# Editing a minibinder against an Acidobacteriota ester cyclase

Target, an ester cyclase from an Acidobacteriota bacterium: MTPDSVHHKLGVMEDFMSNKHLPRLFAQALNEKRVELFDEFIHPAYDNHNPHVQPGPAGVKAFFRHYLDAFPDTKVVMEEVIEEGDRISARFTYNGTFTNPFMGYRPNSAQVQLRSIDIWRVKDGKFAEHWDELNLLEVFQQLGAATVRKADGQ

Starting binder: GYTVELHLGADGGYILEITFDEDSPEDLRSVNSVAAYVIYLFITGEAKNPEELKRKVEAYARSLQRRR

Modelled complex:
């Protein structure tokens, strides 16, 4: 057994058994503006620990339908992915332009960058559980929907 | 800690006005949750009028802080 030959075959087997394609499919579905594809890689019993997204695959689809409606030129980039066991963490950036109304706000052509760090647990080859952190305050500031100050005002 | 006030902006949108008492990563993360809740209320339609939206958002912000 040559080291190069073993690494090639083991690497292919690790990729086959790896779930790193799942966050790639997630970004691809968003870049194609086809949130319905989420049903192909998100488990129907999806347990999302983000309390501000409605439950299950339907909830995450609803969120991204609203997001993509407001920022239809959104480009999603998977910046990093780390996998250990049945857990995957991925870091994404979503770059777009505010060209359609969002939450009643009038579009102003602002450049908008949503950033996320997501952790998923995988079951039966699909995303089954999810935690995330997002820069939503910064997005609100980019939209002109939030102002921030320090209490002493000095 | 921090204070959140939700006001109607000049263009008819709501402005989330946030005042931080001091720099705090925990408070910043907490305010991110308030922003997320605003989006949630719009997507679900759970707030029926501007007064209810303001009350829910400001009460949620207070509930996240636990310090009184």
């Amino acid at each position: 057994m040559t080291p190069d030959s073993v690494h090639h075959k083991l690497g292919v087997m690790e990729d086959f058994m790896s779930n790193k394609h799942l966050p790639r499919l997630f970004a691809q579905a968003l870049n194609e503006k086809r949130v319905e594809l989420f049903d192909e890689f998100i488990h129907p019993a999806y347990d999302n620990h983000n309390p501000h997204v409605q439950p299950g695959p339907a909830g995450v689809k609803a969120f991204f339908r609203h997001y993509l409606d407001a920022f239809p030129d959104t480009k999603v980039v998977m910046e990093e992915v780390i996998e250990e066991g049945d857990r995957i963490s991925a870091r994404f950036t979503y770059n777009g332009t505010f060209t359609n109304p969002f939450m009643g706000y009038r579009p102003n052509s602002a450049q908008v960058q949503l950033r996320s760090i997501d952790i998923w647990r995988v079951k039966d080859g699909k995303f089954a559980e999810h935690w995330d952190e997002l820069n939503l305050l910064e997005v609100f500031q980019q939209l002109g929907a939030a102002t921030v100050r320090k209490a002493d005002g000095q | 800690g921090y204070t959140v006030e939700l006001h109607l902006g000049a263009d008819g949108g709501y402005i989330l006005e946030i005042t931080f008492d001091e720099d705090s990563p925990e408070d910043l993360r907490s305010v991110n949750s308030v922003a997320a809740y605003v989006i949630y209320l719009f997507i679900t339609g759970e707030a029926k009028n501007p007064e209810e939206l303001k009350r829910k958002v400001e009460a949620y912000a207070r509930s996240l802080q636990r310090r009184r």

Every structure and outcome here came from computer prediction, and none was measured in a lab.

## Round 1

With E17Y and V38I applied, predicted binding was maintained, and the starting design stayed the reference. On the binder's second strand, Tyr17 rested against target Thr147, which glutamate had only grazed. On its first helix, Ile38 met target Phe140 just as valine had. The extra bulk brought no apparent benefit.

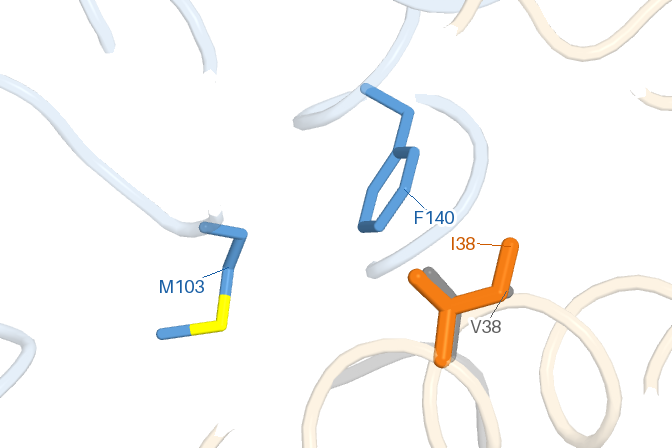
V38I beside target Met103 and Phe140, with the old side chain gray, the new one orange and target residues blue. In every panel, a dashed line is a polar contact in that particular model; the description keeps to bonds found in a majority of the models.

## Round 2

Under I18V, Y37F and Y60S, computed affinity fell sharply. Binder Val18 kept its backbone hydrogen bonds to target Thr147 and Arg149 but lost Val148. Phe37 still lay against target His52, whereas Ser60, on the binder's second helix, gave up tyrosine's hydrogen bond to that histidine. Serine's short reach was a plausible culprit, though the edits were not separated.

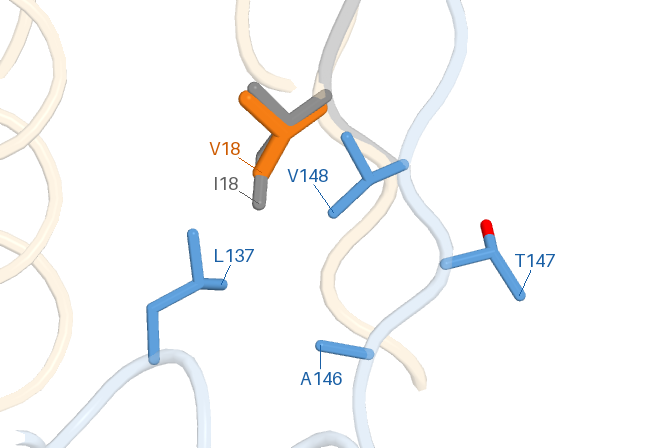
I18V near target Leu137, Thr147 and Val148.

## Round 3

The predicted effect of I15V and F42W was that binding got neither stronger nor weaker. Binder Val15 only skimmed the target strand, where isoleucine had leaned on Ala145. Trp42, on the first helix, reached target Phe102 as well as Met103. Either both changes mattered little or they offset each other.

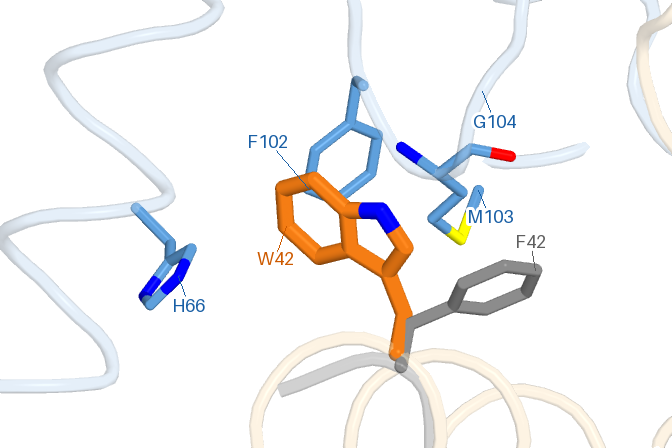
F42W near target Phe102 and Met103.

## Round 4

After L16F, I18Y and T19W, the binder was expected to bind far more loosely. The original residues had lined up along target Ala145 to Ala151, with Leu16 and Ile18 pairing backbone to backbone. The variant could not be placed reliably, so its contacts were unknown. Three aromatic side chains may have overcrowded this strand pairing.

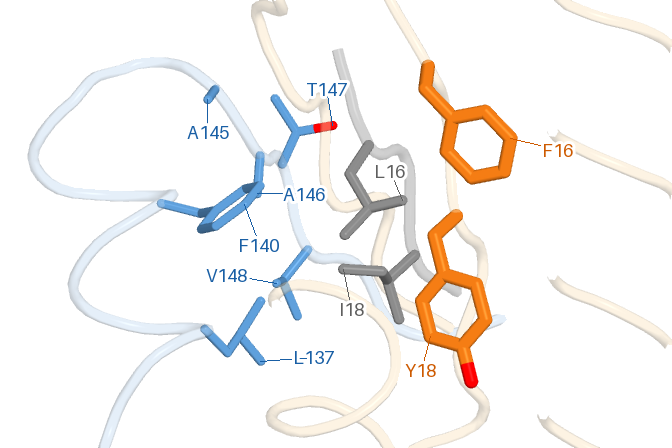
L16F and I18Y laid onto the earlier pose, near target Phe140, Ala146 and Val148.

## Round 5

With I15L, L16Y and V31I applied, predicted binding was reduced. Binder Leu15 still met target Ala145, and Ile31 on the first helix still met target Leu137. Tyr16 preserved the strand pairing and also reached target Phe140. These contacts did not explain the decline.

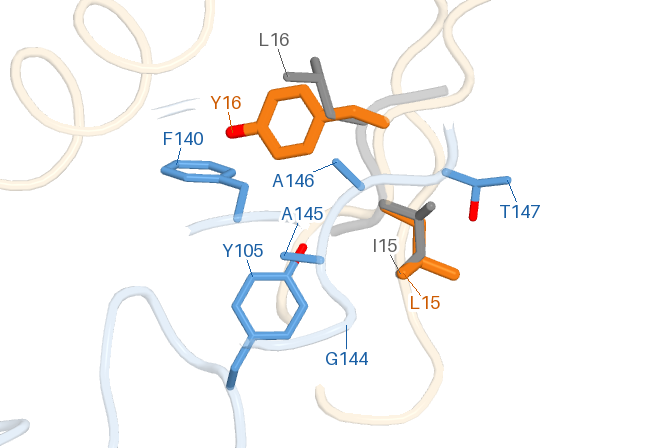
L16Y and I15L near target Phe140, Ala145 and Ala146.

## Round 6

Under D21M, I39M and T44N, modelled affinity did not move. Binder loop position 21 remained peripheral, near target Ala151. Met39 took over isoleucine's place among target Phe63, Phe102, Met103, Leu136 and Phe140, a greasy pocket suited to a flexible hydrophobic chain. Asn44 added a hydrogen bond to target Gln54, without a net gain.

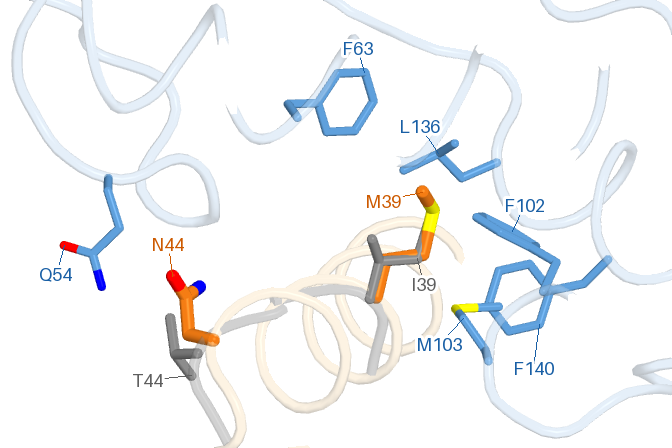
I39M and T44N with target Gln54, Phe63, Phe102 and Phe140.

## Round 7

The predicted effect of L16V, T19V and I39W was much weaker binding. The binder's new valines kept their predecessors' strand contacts. Trp39 reached target Tyr67 but lost Met103, while binder Ala35 picked up target Leu137. Since methionine had been tolerated at 39, the rigid indole may have been too large, although the valines could have contributed.

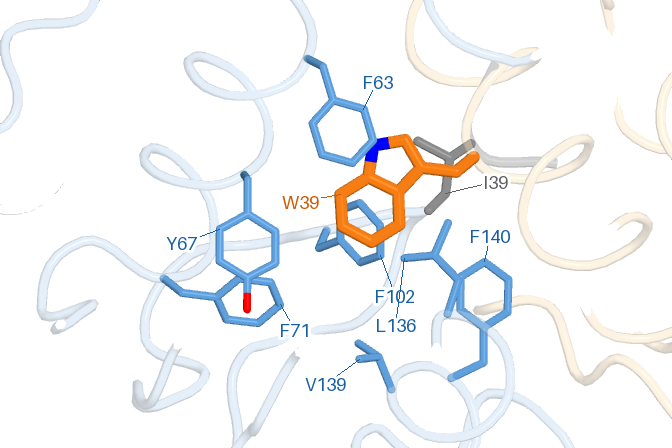
I39W among target Phe63, Tyr67, Phe102 and Phe140.

## Round 8

After Y14W, A35F and Y60L, predicted binding was far looser, and no trustworthy arrangement of the complex emerged. Binder Tyr14 had made a backbone hydrogen bond to target Tyr105, Ala35 had nestled against target Leu136 and Phe140, and Tyr60 had bonded to target His52. Phenylalanine probably lacked room at 35, and leucine could not replace the hydroxyl at 60.

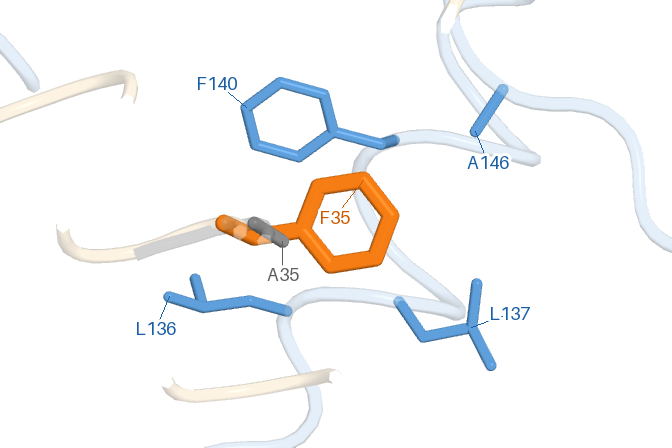
A35F near target Leu136, Leu137 and Phe140.

## Round 9

With Y14F and A36G applied, modelled binding was enhanced, and this variant became the reference. On the binder strand, Phe14 settled against target Met103 and Phe140, whereas tyrosine had offered a backbone bond to Tyr105. On the first helix, Gly36 only brushed target His52, which alanine had pressed against.

Nearby, binder Ser33 gained hydrogen bonding to that histidine. Binder Glu17 also reached target Arg149, while Ile39 lost target Met103. Dropping the hydroxyl may have suited a nonpolar patch, and dropping the methyl may have let the helix settle differently, but neither edit was tested alone.

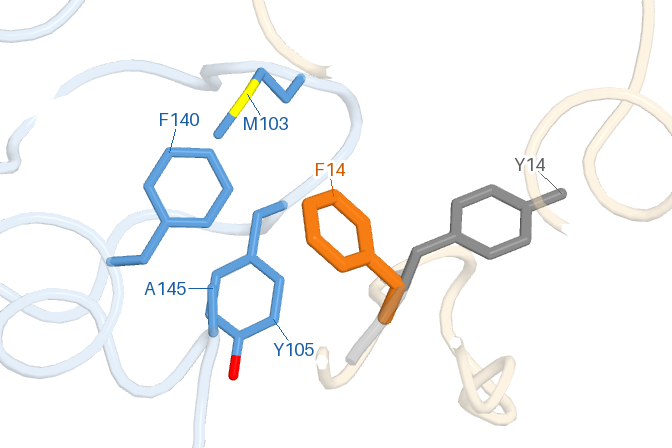
Y14F near target Met103, Tyr105 and Phe140.

## Round 10

Under G36S and Y37V, computed affinity dropped steeply. Both binder positions lost their contact with target His52, and the pose shifted. Binder Phe14 left target Met103 and Leu16 left Phe140, while Phe20 and Val31 found new partners on the target strand. Losing the ring at 37, or adding a polar group at 36, may have unseated the helix.

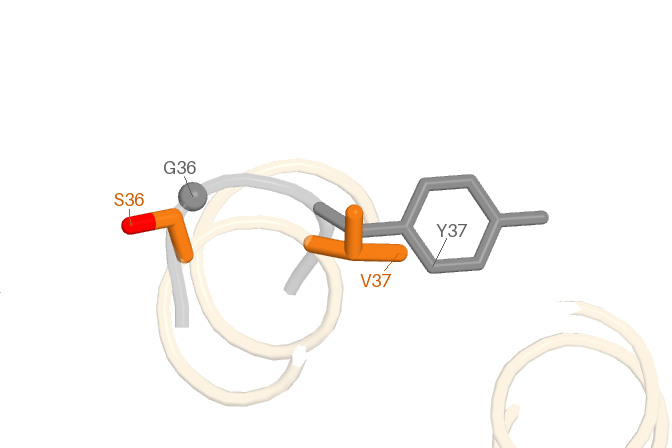
G36S and Y37V, with the old binder laid onto the new pose and no target residue near enough to draw.

## Round 11

The predicted effect of I18V, F42T and I43M was stronger binding, so these edits joined Y14F and A36G in the reference. Binder Val18 again kept its backbone bonds and lost target Val148, and Thr42 retained target Met103. Met43 added target Ala62 to isoleucine's partners, Phe63 and His66, perhaps through its longer, more flexible reach.

Elsewhere, binder Phe20 gained target Leu137 and Arg29 gained Glu133, while Ile39 lost Phe63. No edit could take sole credit, but I18V's presence here pointed toward the tyrosine replacements as the trouble in round 2.

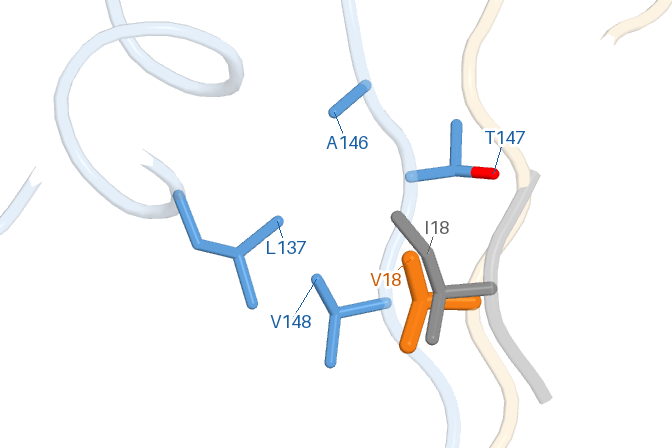
I18V beside target Ala146, Thr147 and Val148.

## Round 12

After N32D and N49S, the binder was expected to bind as before. On its first helix, Asn32 had hydrogen-bonded to the backbone of target Leu134, Leu136 and Leu137. Aspartate lost Leu134, plausibly because it lacks an amide donor, but kept the others and touched Asn135. Binder loop position 49 stayed off the interface.

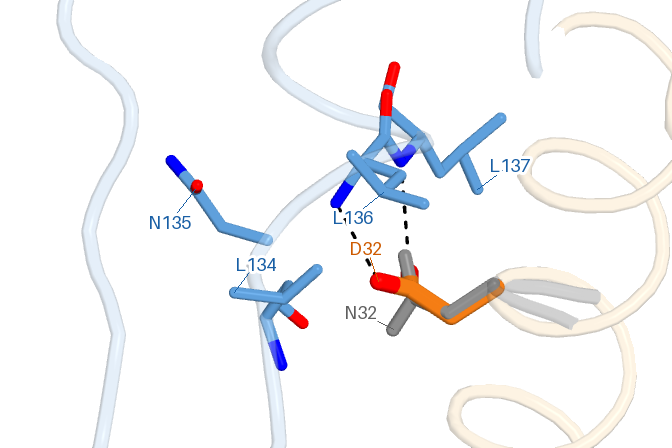
N32D beside target Leu134, Asn135, Leu136 and Leu137.

## Round 13

With A35V and Y37L applied, predicted binding was reduced. Binder Val35 added target Leu137, and Leu37 still touched target His52. However, binder Phe14, Ile15 and Leu16 lost target Met103, Ala146 and Phe140, respectively. Extra bulk at 35 may have wedged the surfaces apart, or leucine may have been a poor substitute for the ring.

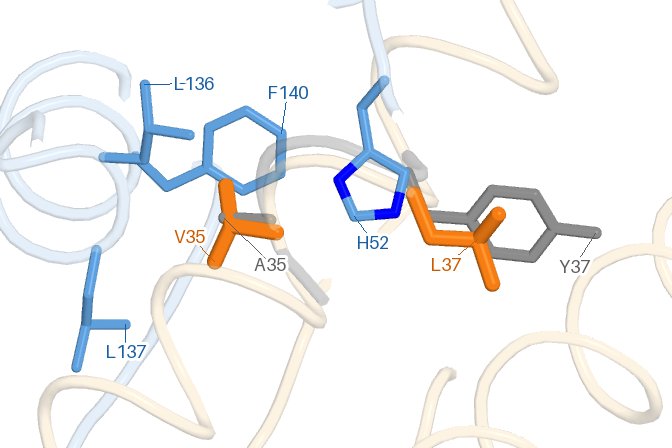
A35V and Y37L with target His52, Leu136, Leu137 and Phe140.

## Round 14

Under Y40N and M43F, modelled affinity moved far downward. On the first helix, binder Asn40 stayed against target His52 and gained a hydrogen bond to Gln54, while Phe43 lost target Phe63. Binder Arg29 also lost its salt bridge to target Glu133, and Asn32 its bond to Leu134. Removing one ring and inserting another may have disturbed the helix's seating.

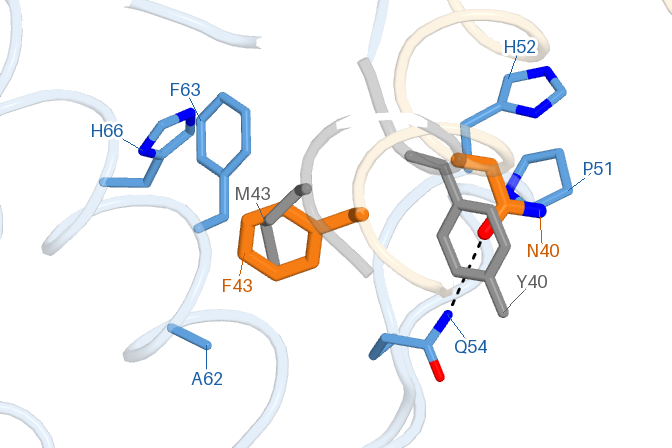
M43F and Y40N near target His52, Gln54, Phe63 and His66.

## Round 15

The computed effect of G13T, N32D and V38M was weaker binding. Binder Thr13 reached target Gly104 and Tyr105, where glycine had made no stable contact, but neighboring Phe14 came away from target Met103 and Tyr105. Met38 swapped target Phe140 for Met103, and Asp32 again lacked the bond to target Leu134. Because N32D had been tolerated in round 12, the other edits were likelier causes.

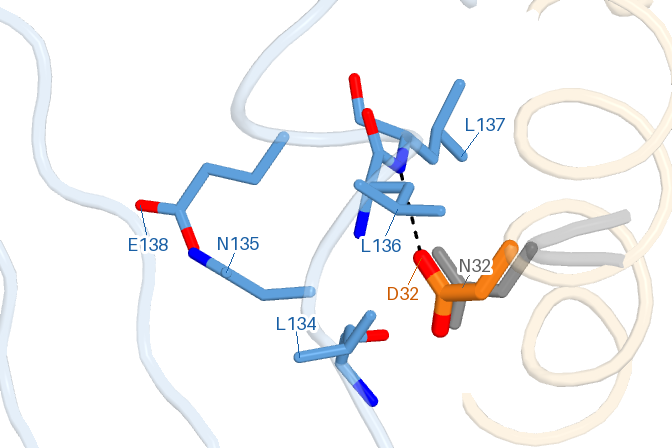
N32D near target Leu134 through Glu138.

## Round 16

After I15S, A35V and M43F, the binder was predicted to bind more loosely. Its small, polar Ser15 largely withdrew from target Ala145 and Ala146, and Phe43 traded target Ala62 for Phe102. Val35 again added target Leu137 while binder Phe14 and Leu16 lost target Met103 and Phe140. That echo of round 13 strengthened the suspicion of crowding at 35.

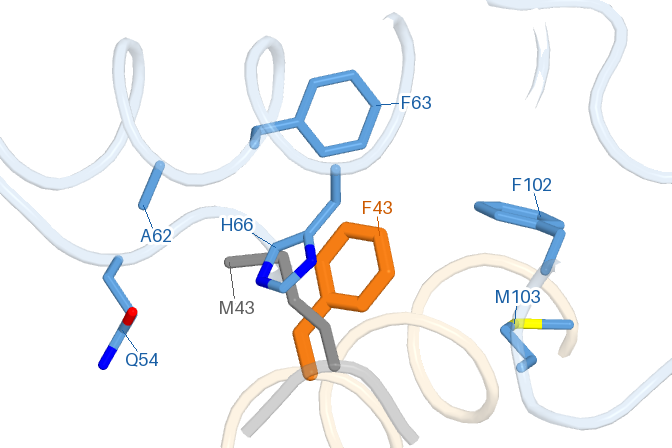
M43F near target Ala62, Phe63, His66 and Phe102.

## Round 17

With N32M and M43Y applied, predicted binding was greatly reduced, and the complex could not be modelled convincingly. Methionine at binder position 32 could not reproduce asparagine's hydrogen bonds to the target backbone. Tyrosine put another rigid ring where Met43 had fitted against target Ala62, Phe63 and His66. Either could have been responsible.

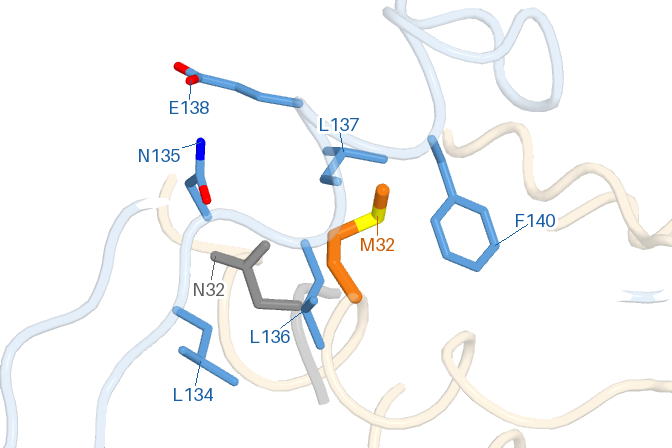
N32M laid onto the earlier pose, near target Leu134, Leu136 and Leu137.

## Round 18

Under E17K and D23Q, computed affinity held level. Binder Lys17 merely grazed target Thr147, as glutamate had. Gln23, in a binder loop, gave up the salt bridge to target Lys150, while Thr19 gained a hydrogen bond to target Arg149. These peripheral charges seemed to matter little.

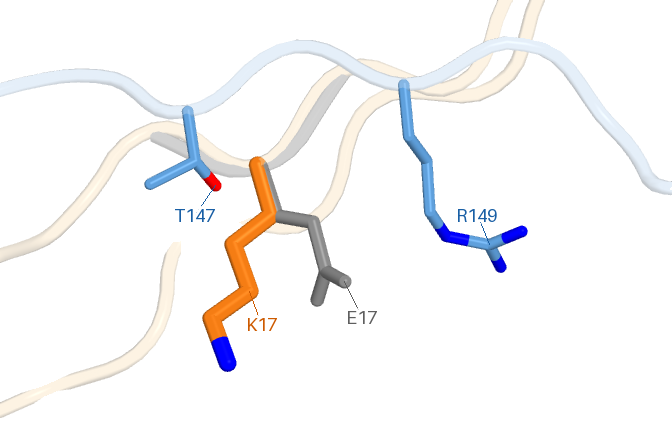
E17K near target Thr147 and Arg149.

## Round 19

The expected effect of E17Y, D21L and M43L was no real change in binding. Binder Tyr17 again rested on target Thr147, and Leu21 stayed marginal. Leu43 kept only target His66, and Val18 picked up target Val148, while some other contacts slipped. Methionine's reach therefore looked dispensable in this combination.

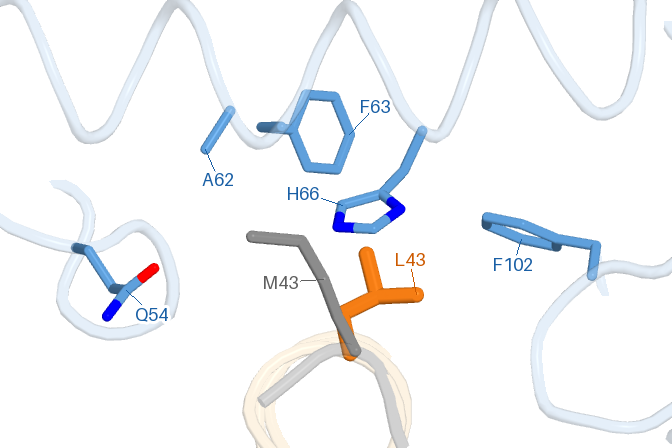
M43L near target Ala62, Phe63 and His66.

## The best design and what the target wants

The round 11 design, carrying Y14F, I18V, A36G, F42T and I43M, remained the reference, with a confidently modelled interface and better predicted binding than the start.

Final binder: GYTVELHLGADGGFILEVTFDEDSPEDLRSVNSVAGYVIYLTMTGEAKNPEELKRKVEAYARSLQRRR

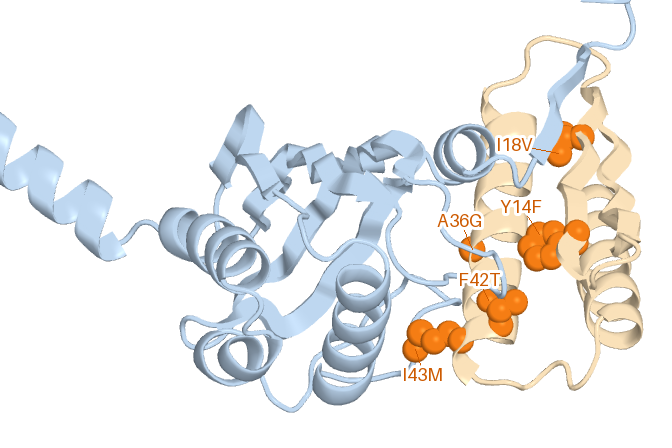
The whole final complex, with the target pale blue, the binder pale orange and the changed side chains as orange spheres.

The predictions favored a binder strand paired with target Ala145 to Ala151 through the backbones of Leu16, Val18 and Phe20. Leucine at 16 and valine or isoleucine at 18 suited it, whereas a cluster of new aromatics did not. Binder Phe14 supplied a nonpolar ring against target Met103.

On the binder's first helix, they favored asparagine or aspartate at 32 to bond with the target backbone, and alanine at 35 against target Leu136 and Phe140. Position 39 suited isoleucine or methionine in the hydrophobic pocket, and 43 an aliphatic chain, such as methionine, beside target His66. Around target His52, the favored set was binder Ser33, Gly36, Tyr37, Tyr40 and Tyr60. Binder positions 17, 21, 23 and 42 looked permissive.

The changes to avoid, though all came bundled with others, were extra bulk at 35, tryptophan at 39, aromatics at 43, a nonpolar residue at 32 and loss of the tyrosines around target His52.